Fitting an antibody to a CopG-family protein

The surface covered by the binder has two parts: a stretch of short helices joined by a loop, and a helix near the C-terminus that offers several hydrophobic side chains. It belongs to an archaeal ribbon-helix-helix protein of the CopG family, and the binder is an antibody Fv.

Target sequence: MSKKSVSLRLKEATLDYLTQKAEAENLSLSDVIRRLLAKAIDIDKEEKAIEMYREGKVSLGRASEIADVSIWEMEELLKERGISLQLSAESLKEGLKNIRETWKKK

Starting antibody: VH: QVQLLQSGAELVRPGSSVKISCKASGYTFTSGVFHWVKQRPGQGLEWIGQINPEIDTTHYNGNFRDKATLTADKSSSTAYMHLSSLTSEDSAVYFCARSPPGSLILAYWGQGTLVTVSA VL: DIQMTQSPASLSVSVGETVTITCRASENIRKYLIWYQQKQGKSPQLLVYAASNLLDGVPSRFSGSGSGTQYSLKINSLQSEDFGSYYCQHNWYSPLTFGAGTKLEIK

Here is the predicted structure of the unmutated complex.
């Protein structure tokens, strides 16, 4: 809950952009920076979740928790990247069909 | 029908190594992940690791990181596990298994390969 | 890593009895739990996925249930072909871990 102070150097053009944005939106420079960092962190979480899922390290549910999005949003993120939706109930059922035949061989 | 056919039983000496193969054939959901599982006589199942041959990535149980090396030949649909520095603790049946992409469900299993490490 | 605690380790029961096998995860696995059956000398076979979804072709006397950290597999009116070992496993994230297993033997 507590906030901590951090110092960093910015290129002049970056600082000019942030300052102009803060002025246009009637916000403090710190508020603009915090908002942009929060947005960048959201994107970073989504990219991490997508990569871990593609690598097979996490389930869809776990990926959605890492990305901090709903299951449906996670599915949409994966679809946008062309990653297989083998996780729909229909796709999973089709993938498991041959195992059913093993159980019936008596 | 999907089949996973493993190489035959191995009788090896302590300190040596062994390489087990697992060939996938038949109808497949194609871009699945291979898994390897150890079962010592009369004991339970222990996950060794996984390999996704589509993107050539591996992930190991920490207990096996210095013991097992997983590889795959995508063109022949064959996964391999190399076990090094064998001891009697490595005597077990080793299964390969395959999961549909993204599921982490070990849906298809090979017949198992018995490895016996004997002085 | 997620630890899976399975009980009982073994059961000696008669045909026609009802049995329940339990599995506890060390953290919430959101119903990402799988049950396997393994006959002596054979490979494990998938029985239940997503805690309660019976694989097509599995006899309806089998049922899975649970949520959070607590899960169970129930076999109603046990048949002779049901004897063997049963394992739970989570598939929430890697590494995948199994319960220690339950050996179901004929009395």

Numbering runs sequentially along each chain, without an antibody numbering scheme. The first stretch spans target Y53 to E65, and the C-terminal helix includes target S88 to W103. All structures and effects on binding here are computed, and none is measured. Each variant is built on and compared with the incumbent, the best design so far, and its substitutions carry forward only if it takes over.

Problem: Does light-chain R30→K/L55→W with heavy-chain I55→D weaken binding?

Solution: Yes, it is predicted to. Light-chain K30 keeps the salt bridge to target E65, but W55 loses leucine's packing on target L96 and I99, and heavy-chain D55 loses isoleucine's on target R54 and E55. The pose shifts and several contacts with target W103 disappear. Lost packing is a likely cause.

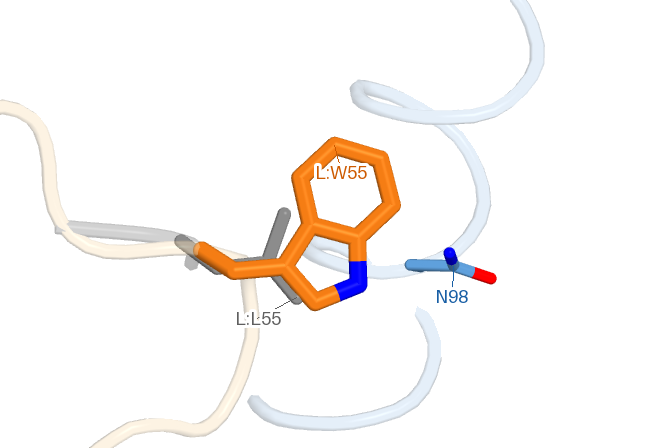
Light-chain L55→W, with the old binder laid onto the new pose, shows the old side chain in gray, the new in orange and target N98 in blue. Only one of the repeated predictions is pictured each time, with dashes for its possible hydrogen bonds; the discussion ignores those that don't recur across predictions.

Problem: Does heavy-chain N52→Y/P101→T with light-chain W92→N bind more tightly than the incumbent?

Solution: No; predicted binding is far weaker, and no reliable complex emerges. Heavy-chain N52 had hydrogen-bonded to the backbone of target R54, while light-chain W92 lay against target G61, R62 and E65. Asparagine probably cannot cover as much surface as tryptophan, but the three effects cannot be separated.

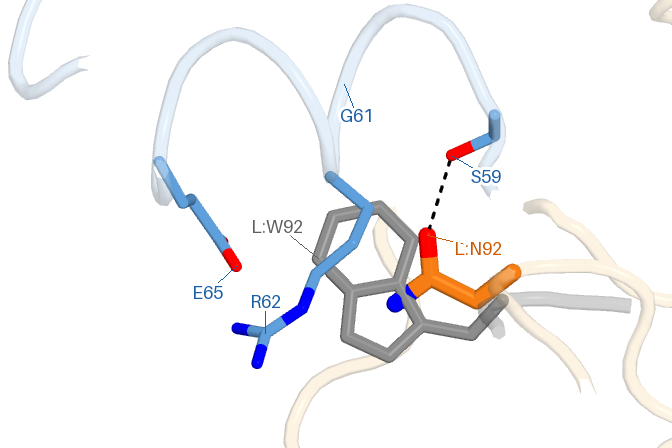
Light-chain W92→N is shown with target S59, G61, R62 and E65.

Problem: Does binding get better or worse with heavy-chain L104→G and light-chain Y32→K/Y49→W?

Solution: Much worse, by prediction, with no dependable pose. Three packing sites change together: heavy-chain L104 on target V58, light-chain Y32 on target S59 and G61, and light-chain Y49 on target L96. Glycine removes a side chain and lysine replaces a flat ring with a flexible charge, so either could be costly.

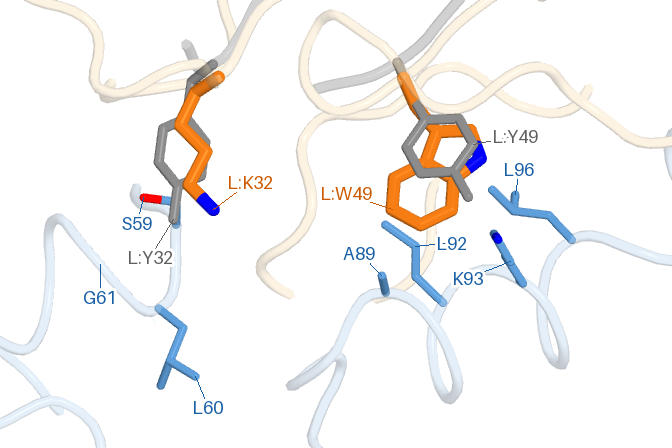
Light-chain Y49→W/Y32→K is shown with target S59, L60, G61, A89, L92, K93 and L96.

Problem: Does light-chain Y93→K weaken binding?

Solution: Yes, severely in the model, which no longer places the antibody with confidence. This CDR-L3 tyrosine packs on target V58 and R62. Lysine presumably gives the valine a poorer surface and brings a positive charge beside the arginine.

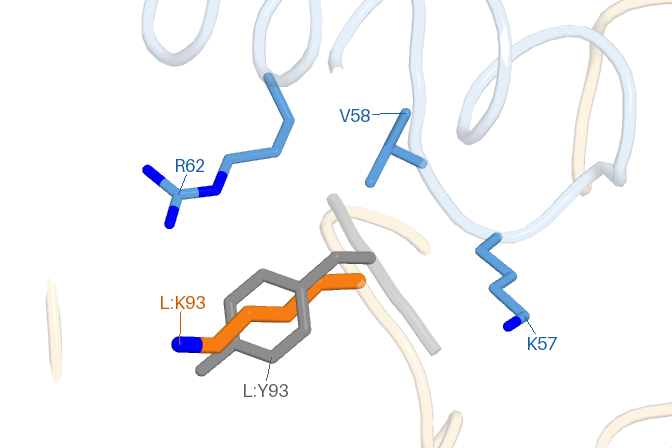
Light-chain Y93→K, laid onto the earlier pose, is shown with target K57, V58 and R62.

Problem: Does light-chain Y32→F bind more tightly than the incumbent?

Solution: No; binding is predicted to be weaker. The CDR-L1 ring still packs on target S59 and G61, but the hydrogen bond to the G61 backbone is gone. Only the hydroxyl is removed, which suggests that this bond matters.

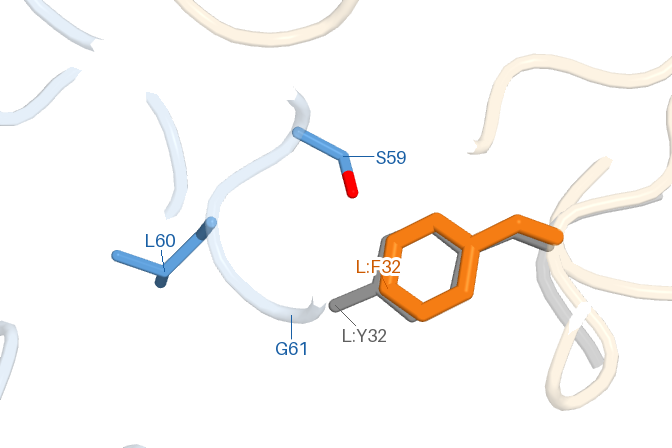
Light-chain Y32→F is shown with target S59, L60 and G61.

Problem: Is binding better or worse with light-chain L55→P?

Solution: Better, the prediction says, and this becomes the incumbent. In CDR-L2, proline keeps leucine's contact with target I99 but drops L96, and light-chain D56 leaves target R100. Meanwhile heavy-chain Y108 gains packing and a hydrogen bond at target N98, and light-chain Q45 bonds to the backbone of target T102. The compact ring may let the helix settle more favorably against both chains.

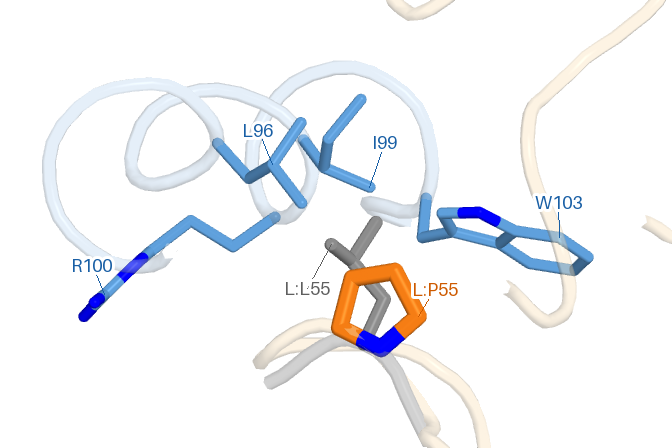
Light-chain L55→P is shown with target L96, I99, R100 and W103.

Problem: Does heavy-chain S103→R/A107→F with light-chain W92→Y weaken binding?

Solution: No, it strengthens predicted binding, and all three substitutions carry forward. The two small CDR-H3 residues had only grazed the helix. Heavy-chain R103 now hydrogen-bonds to target S88 and packs on L92, while F107 covers target L92, G95, L96 and I99 and makes a backbone hydrogen bond to N98. Glycine's missing side chain plausibly leaves room for the ring. Light-chain Y92 keeps tryptophan's contacts and adds a hydrogen bond to target E65. Any of the three may contribute.

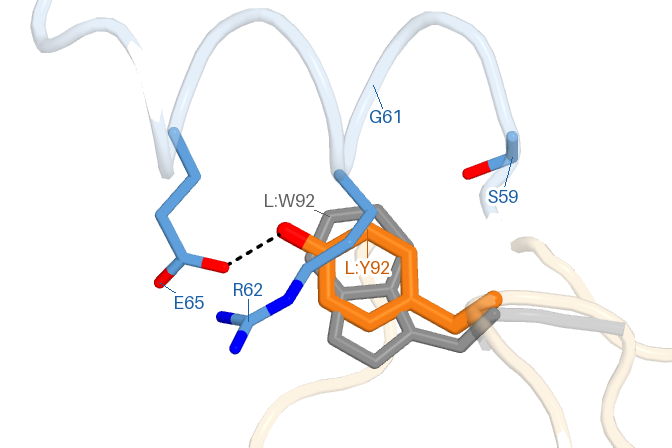
Light-chain W92→Y is shown with target S59, G61, R62 and E65.

Problem: Does heavy-chain S31→D bind more tightly than the incumbent?

Solution: No, predicted binding is essentially unchanged, and serine stays. Neither side chain at this CDR-H1 position touches the target consistently, so the added charge seems to have no partner.

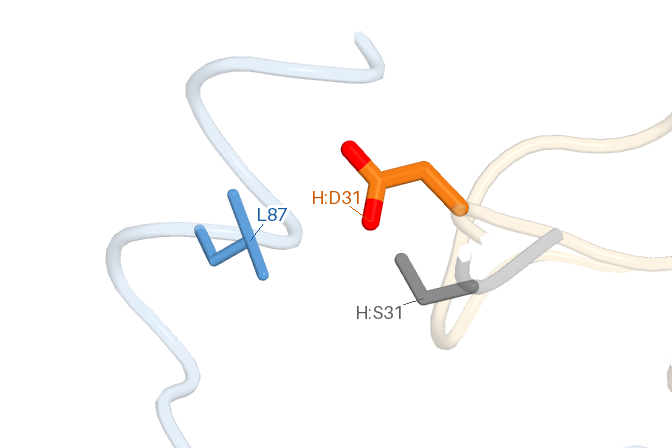
Heavy-chain S31→D is shown with target L87.

Problem: Does binding improve or suffer with heavy-chain F107→Y and light-chain R30→Q/S94→Q?

Solution: It suffers, according to the model. Heavy-chain Y107 gains a hydrogen bond to target S91 but loses L96 and N98. Light-chain Q30 gives up arginine's bonds to target G61 and S64, and heavy-chain Q50 and N52 lose their bonds to the target backbone. Light-chain Q94 adds contacts with target G56 and K57, apparently too little to compensate.

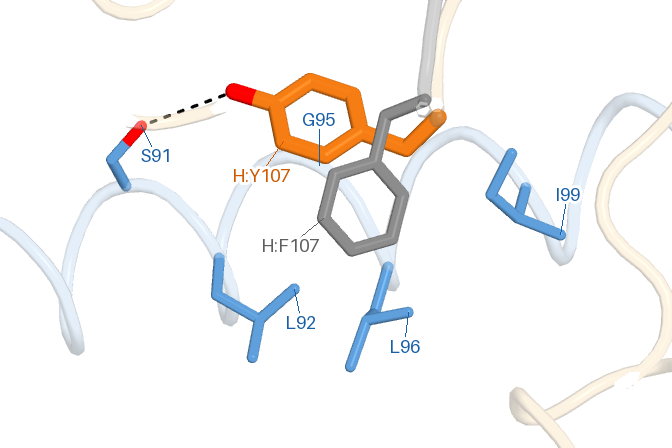
Heavy-chain F107→Y is shown with target S91, L92, G95, L96 and I99.

Problem: Does heavy-chain I105→Y with light-chain Y49→T/D56→E weaken binding?

Solution: Yes, the computed loss is large. Light-chain E56 preserves the salt bridge that aspartate makes to target R100 in the incumbent. Heavy-chain Y105 finds no lasting contact where isoleucine brushed target L92, and light-chain T49 no longer reaches target L96. Losing that framework ring is a plausible cause, though heavy-chain R103 also loses a bond to target S88.

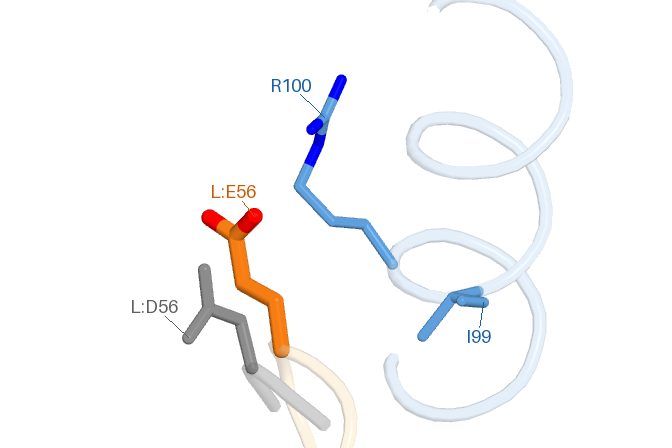
Light-chain D56→E, with the old binder laid onto the new pose, is shown with target I99 and R100.

Problem: Does heavy-chain Q50→T/P100→T/F107→I bind more tightly than the incumbent?

Solution: No; it is expected to bind more weakly. Heavy-chain T100 adds packing on target L92, but the shorter T50 loses glutamine's bond to the target G56 backbone. Heavy-chain I107 retains only target G95 and I99, suggesting that a branched side chain covers this patch less well than a ring.

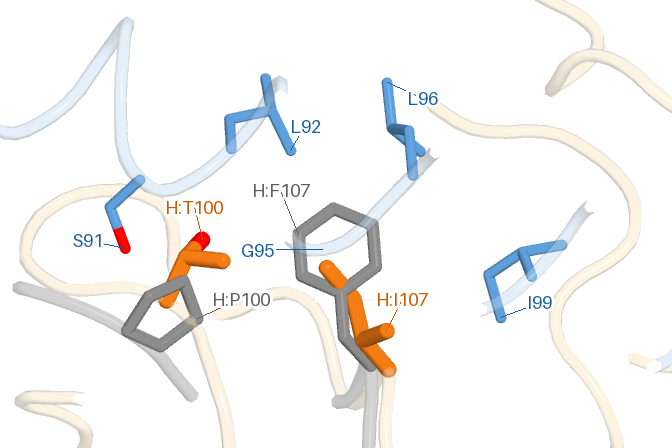
Heavy-chain F107→I/P100→T is shown with target S91, L92, G95, L96 and I99.

Problem: Is binding better or worse with heavy-chain R103→K/F107→L and light-chain S94→K?

Solution: Far worse, as modelled, and the pose is uncertain. Heavy-chain K103 may fail to reproduce arginine's bonds to target S88, and L107 offers the helix less surface. Light-chain position 94 pairs backbones with target K57, so lysine there could meet a like charge. None of these explanations is tested alone.

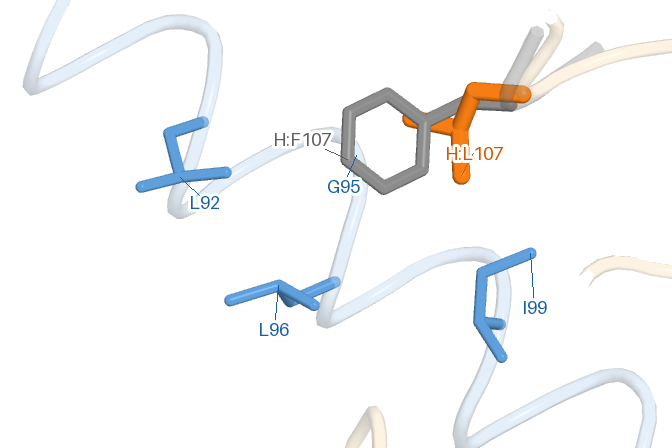
Heavy-chain F107→L, laid onto the earlier pose, is shown with target L92, G95, L96 and I99.

Problem: Does heavy-chain T58→Q/Y108→R with light-chain Y32→N weaken binding?

Solution: Yes, sharply in the prediction, leaving no trustworthy pose. Heavy-chain T58 hardly touched the target, but Y108 packed on target N98, and light-chain Y32 both packed and bonded at target G61. Removing the two rings is the likelier source of trouble.

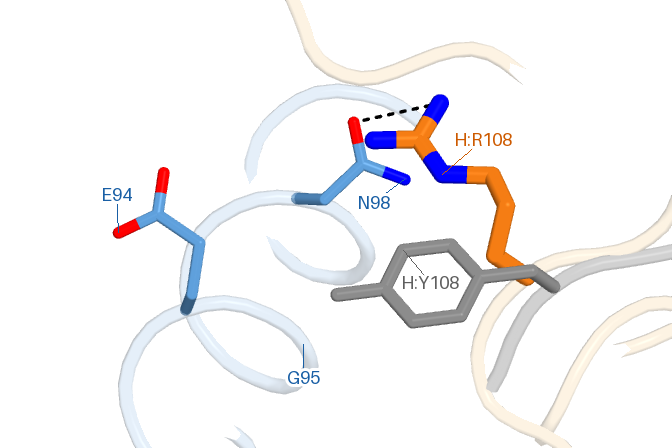
Heavy-chain Y108→R is shown with target E94, G95 and N98.

Problem: Does heavy-chain T28→Q bind more tightly than the incumbent?

Solution: No, computed binding is about the same, and threonine stays. Its hydrogen bond from CDR-H1 to target E94 disappears without evident cost, perhaps because water readily replaces a bond at the edge of an interface.

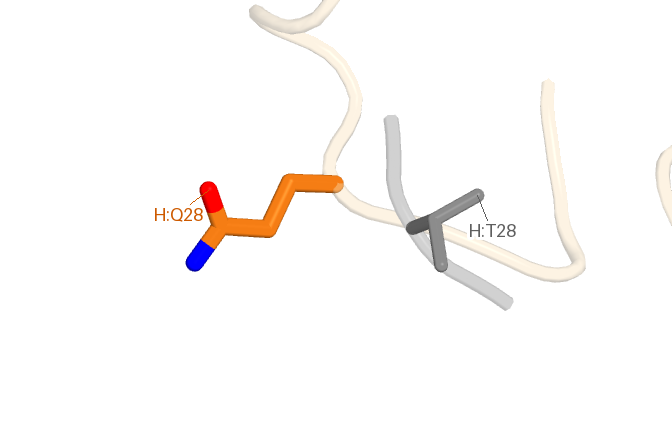
Heavy-chain T28→Q is shown with the old binder laid onto the new pose and no target residue near enough to draw.

Problem: Does binding get better or worse with heavy-chain F107→L and light-chain Y32→L/Y93→W?

Solution: Much worse, the model indicates. Heavy-chain L107 keeps target L92 and G95 but loses L96, N98 and I99. Light-chain L32 merely skims target S59, and W93 keeps target R62 but loses V58. All three remain hydrophobic yet touch less, suggesting that shape matters as well.

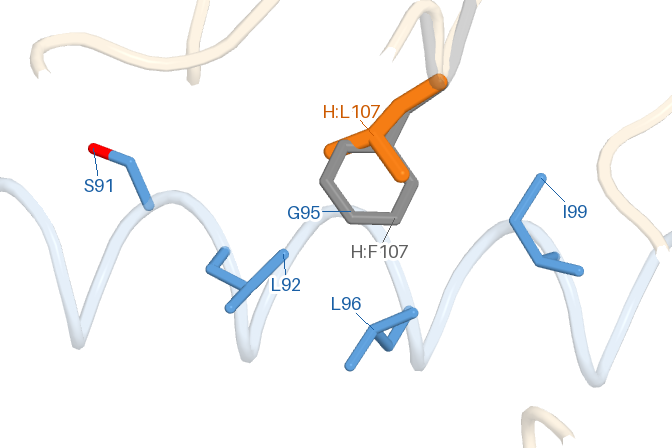
Heavy-chain F107→L is shown with target S91, L92, G95, L96 and I99.

Problem: Does heavy-chain Y27→W weaken binding?

Solution: No, predicted binding looks unaffected, and tyrosine stays. Either CDR-H1 ring only brushes target E94, so the extra bulk appears to have nothing to engage.

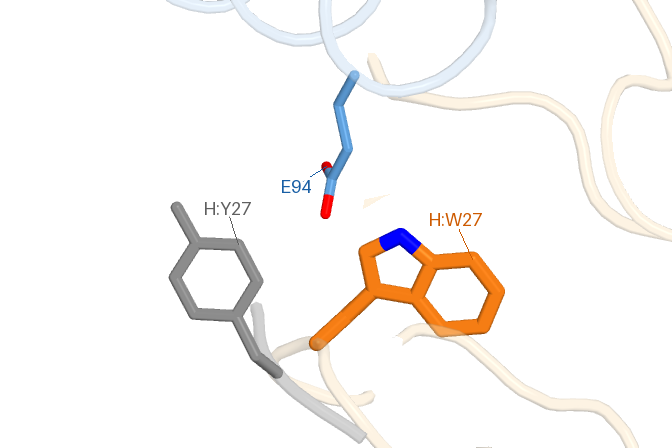
Heavy-chain Y27→W is shown with target E94.

Problem: Does heavy-chain P101→D with light-chain Y32→L/Y93→F bind more tightly than the incumbent?

Solution: No; predicted binding is far weaker, without a convincing pose. Aspartate puts a charge where heavy-chain P101 packed on target L87. Light-chain L32 lacks the hydroxyl that bonded to target G61, and F93 removes another from the ring on target V58 and R62. This variant cannot show whether F93 alone is tolerated.

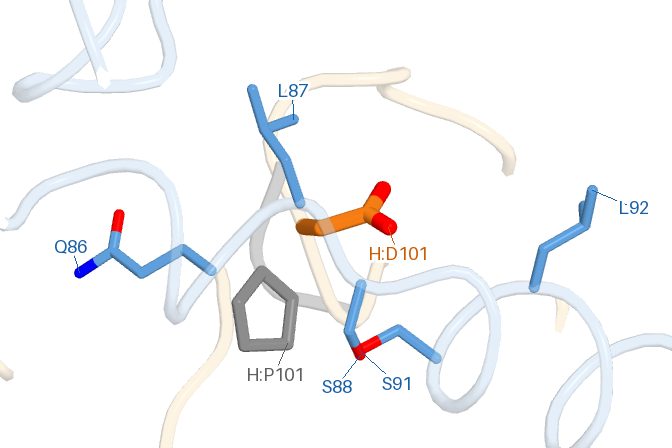
Heavy-chain P101→D is shown with target Q86, L87, S88, S91 and L92.

Problem: Is binding better or worse with heavy-chain D56→G/P100→V and light-chain S94→V?

Solution: Better, by prediction, and this becomes the incumbent. Light-chain V94 keeps the backbone pairing with target K57 and adds packing against it. Heavy-chain V100 rests on target S91 as proline did, position 56 has no stable contact either way, and light-chain Q45 regains its bond to target T102. These modest changes do not fully explain the gain, especially as light-chain Q94 also packed on K57 in a weaker variant.

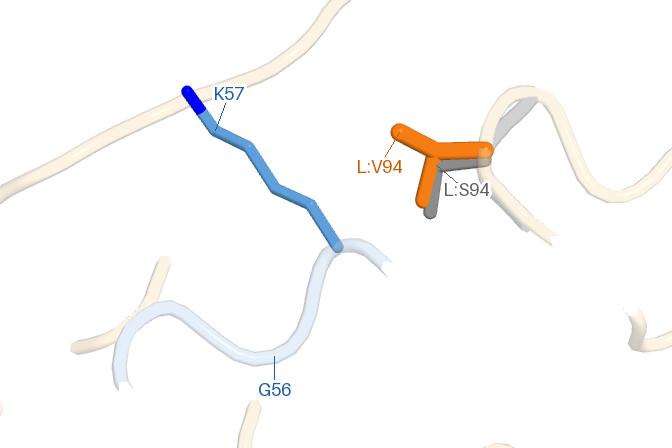
Light-chain S94→V is shown with target G56 and K57.

The best design overall carries heavy-chain D56→G/P100→V/S103→R/A107→F and light-chain L55→P/W92→Y/S94→V. Its interface is modelled with confidence, and its predicted binding is far better than that of the starting antibody.

Final antibody: VH: QVQLLQSGAELVRPGSSVKISCKASGYTFTSGVFHWVKQRPGQGLEWIGQINPEIGTTHYNGNFRDKATLTADKSSSTAYMHLSSLTSEDSAVYFCARSVPGRLILFYWGQGTLVTVSA VL: DIQMTQSPASLSVSVGETVTITCRASENIRKYLIWYQQKQGKSPQLLVYAASNLPDGVPSRFSGSGSGTQYSLKINSLQSEDFGSYYCQHNYYVPLTFGAGTKLEIK

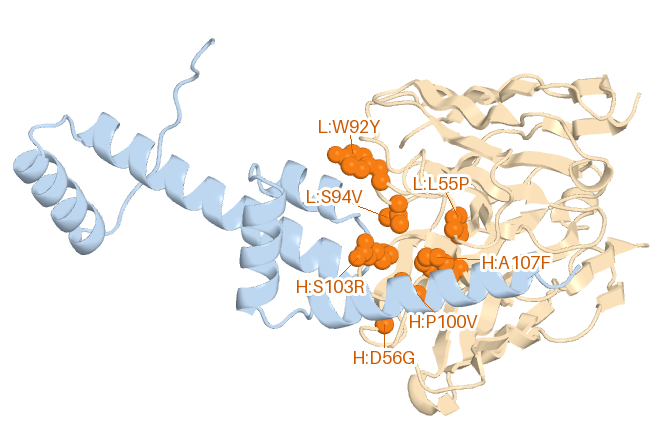
The whole final complex shows the target in pale blue, the binder in pale orange and side chains that differ from the start as orange spheres.

Around the target's loop, the predictions favor light-chain tyrosines: Y32 with its hydroxyl on the target G61 backbone, Y93 against target V58 and R62, and Y92 reaching target E65. Single substitutions support the first two. The best design also pairs light-chain V94 with target K57 and holds the backbone of target R54 to G56 through heavy-chain Q50 and N52.

Along the C-terminal helix, the predictions favor a compact proline at light-chain 55 beside target I99. With less certainty, since they never changed alone, they favor heavy-chain F107 over target L92, G95, L96 and I99, heavy-chain R103 at target S88, and the rings of heavy-chain Y108 and light-chain Y49. The light-chain framework cradles target W103.

The changes to avoid are lysine at light-chain 93, loss of the hydroxyl at light-chain 32 and, probably, aliphatic replacements for the interface rings. The substitutions tried at heavy-chain 27, 28 and 31 make little predicted difference.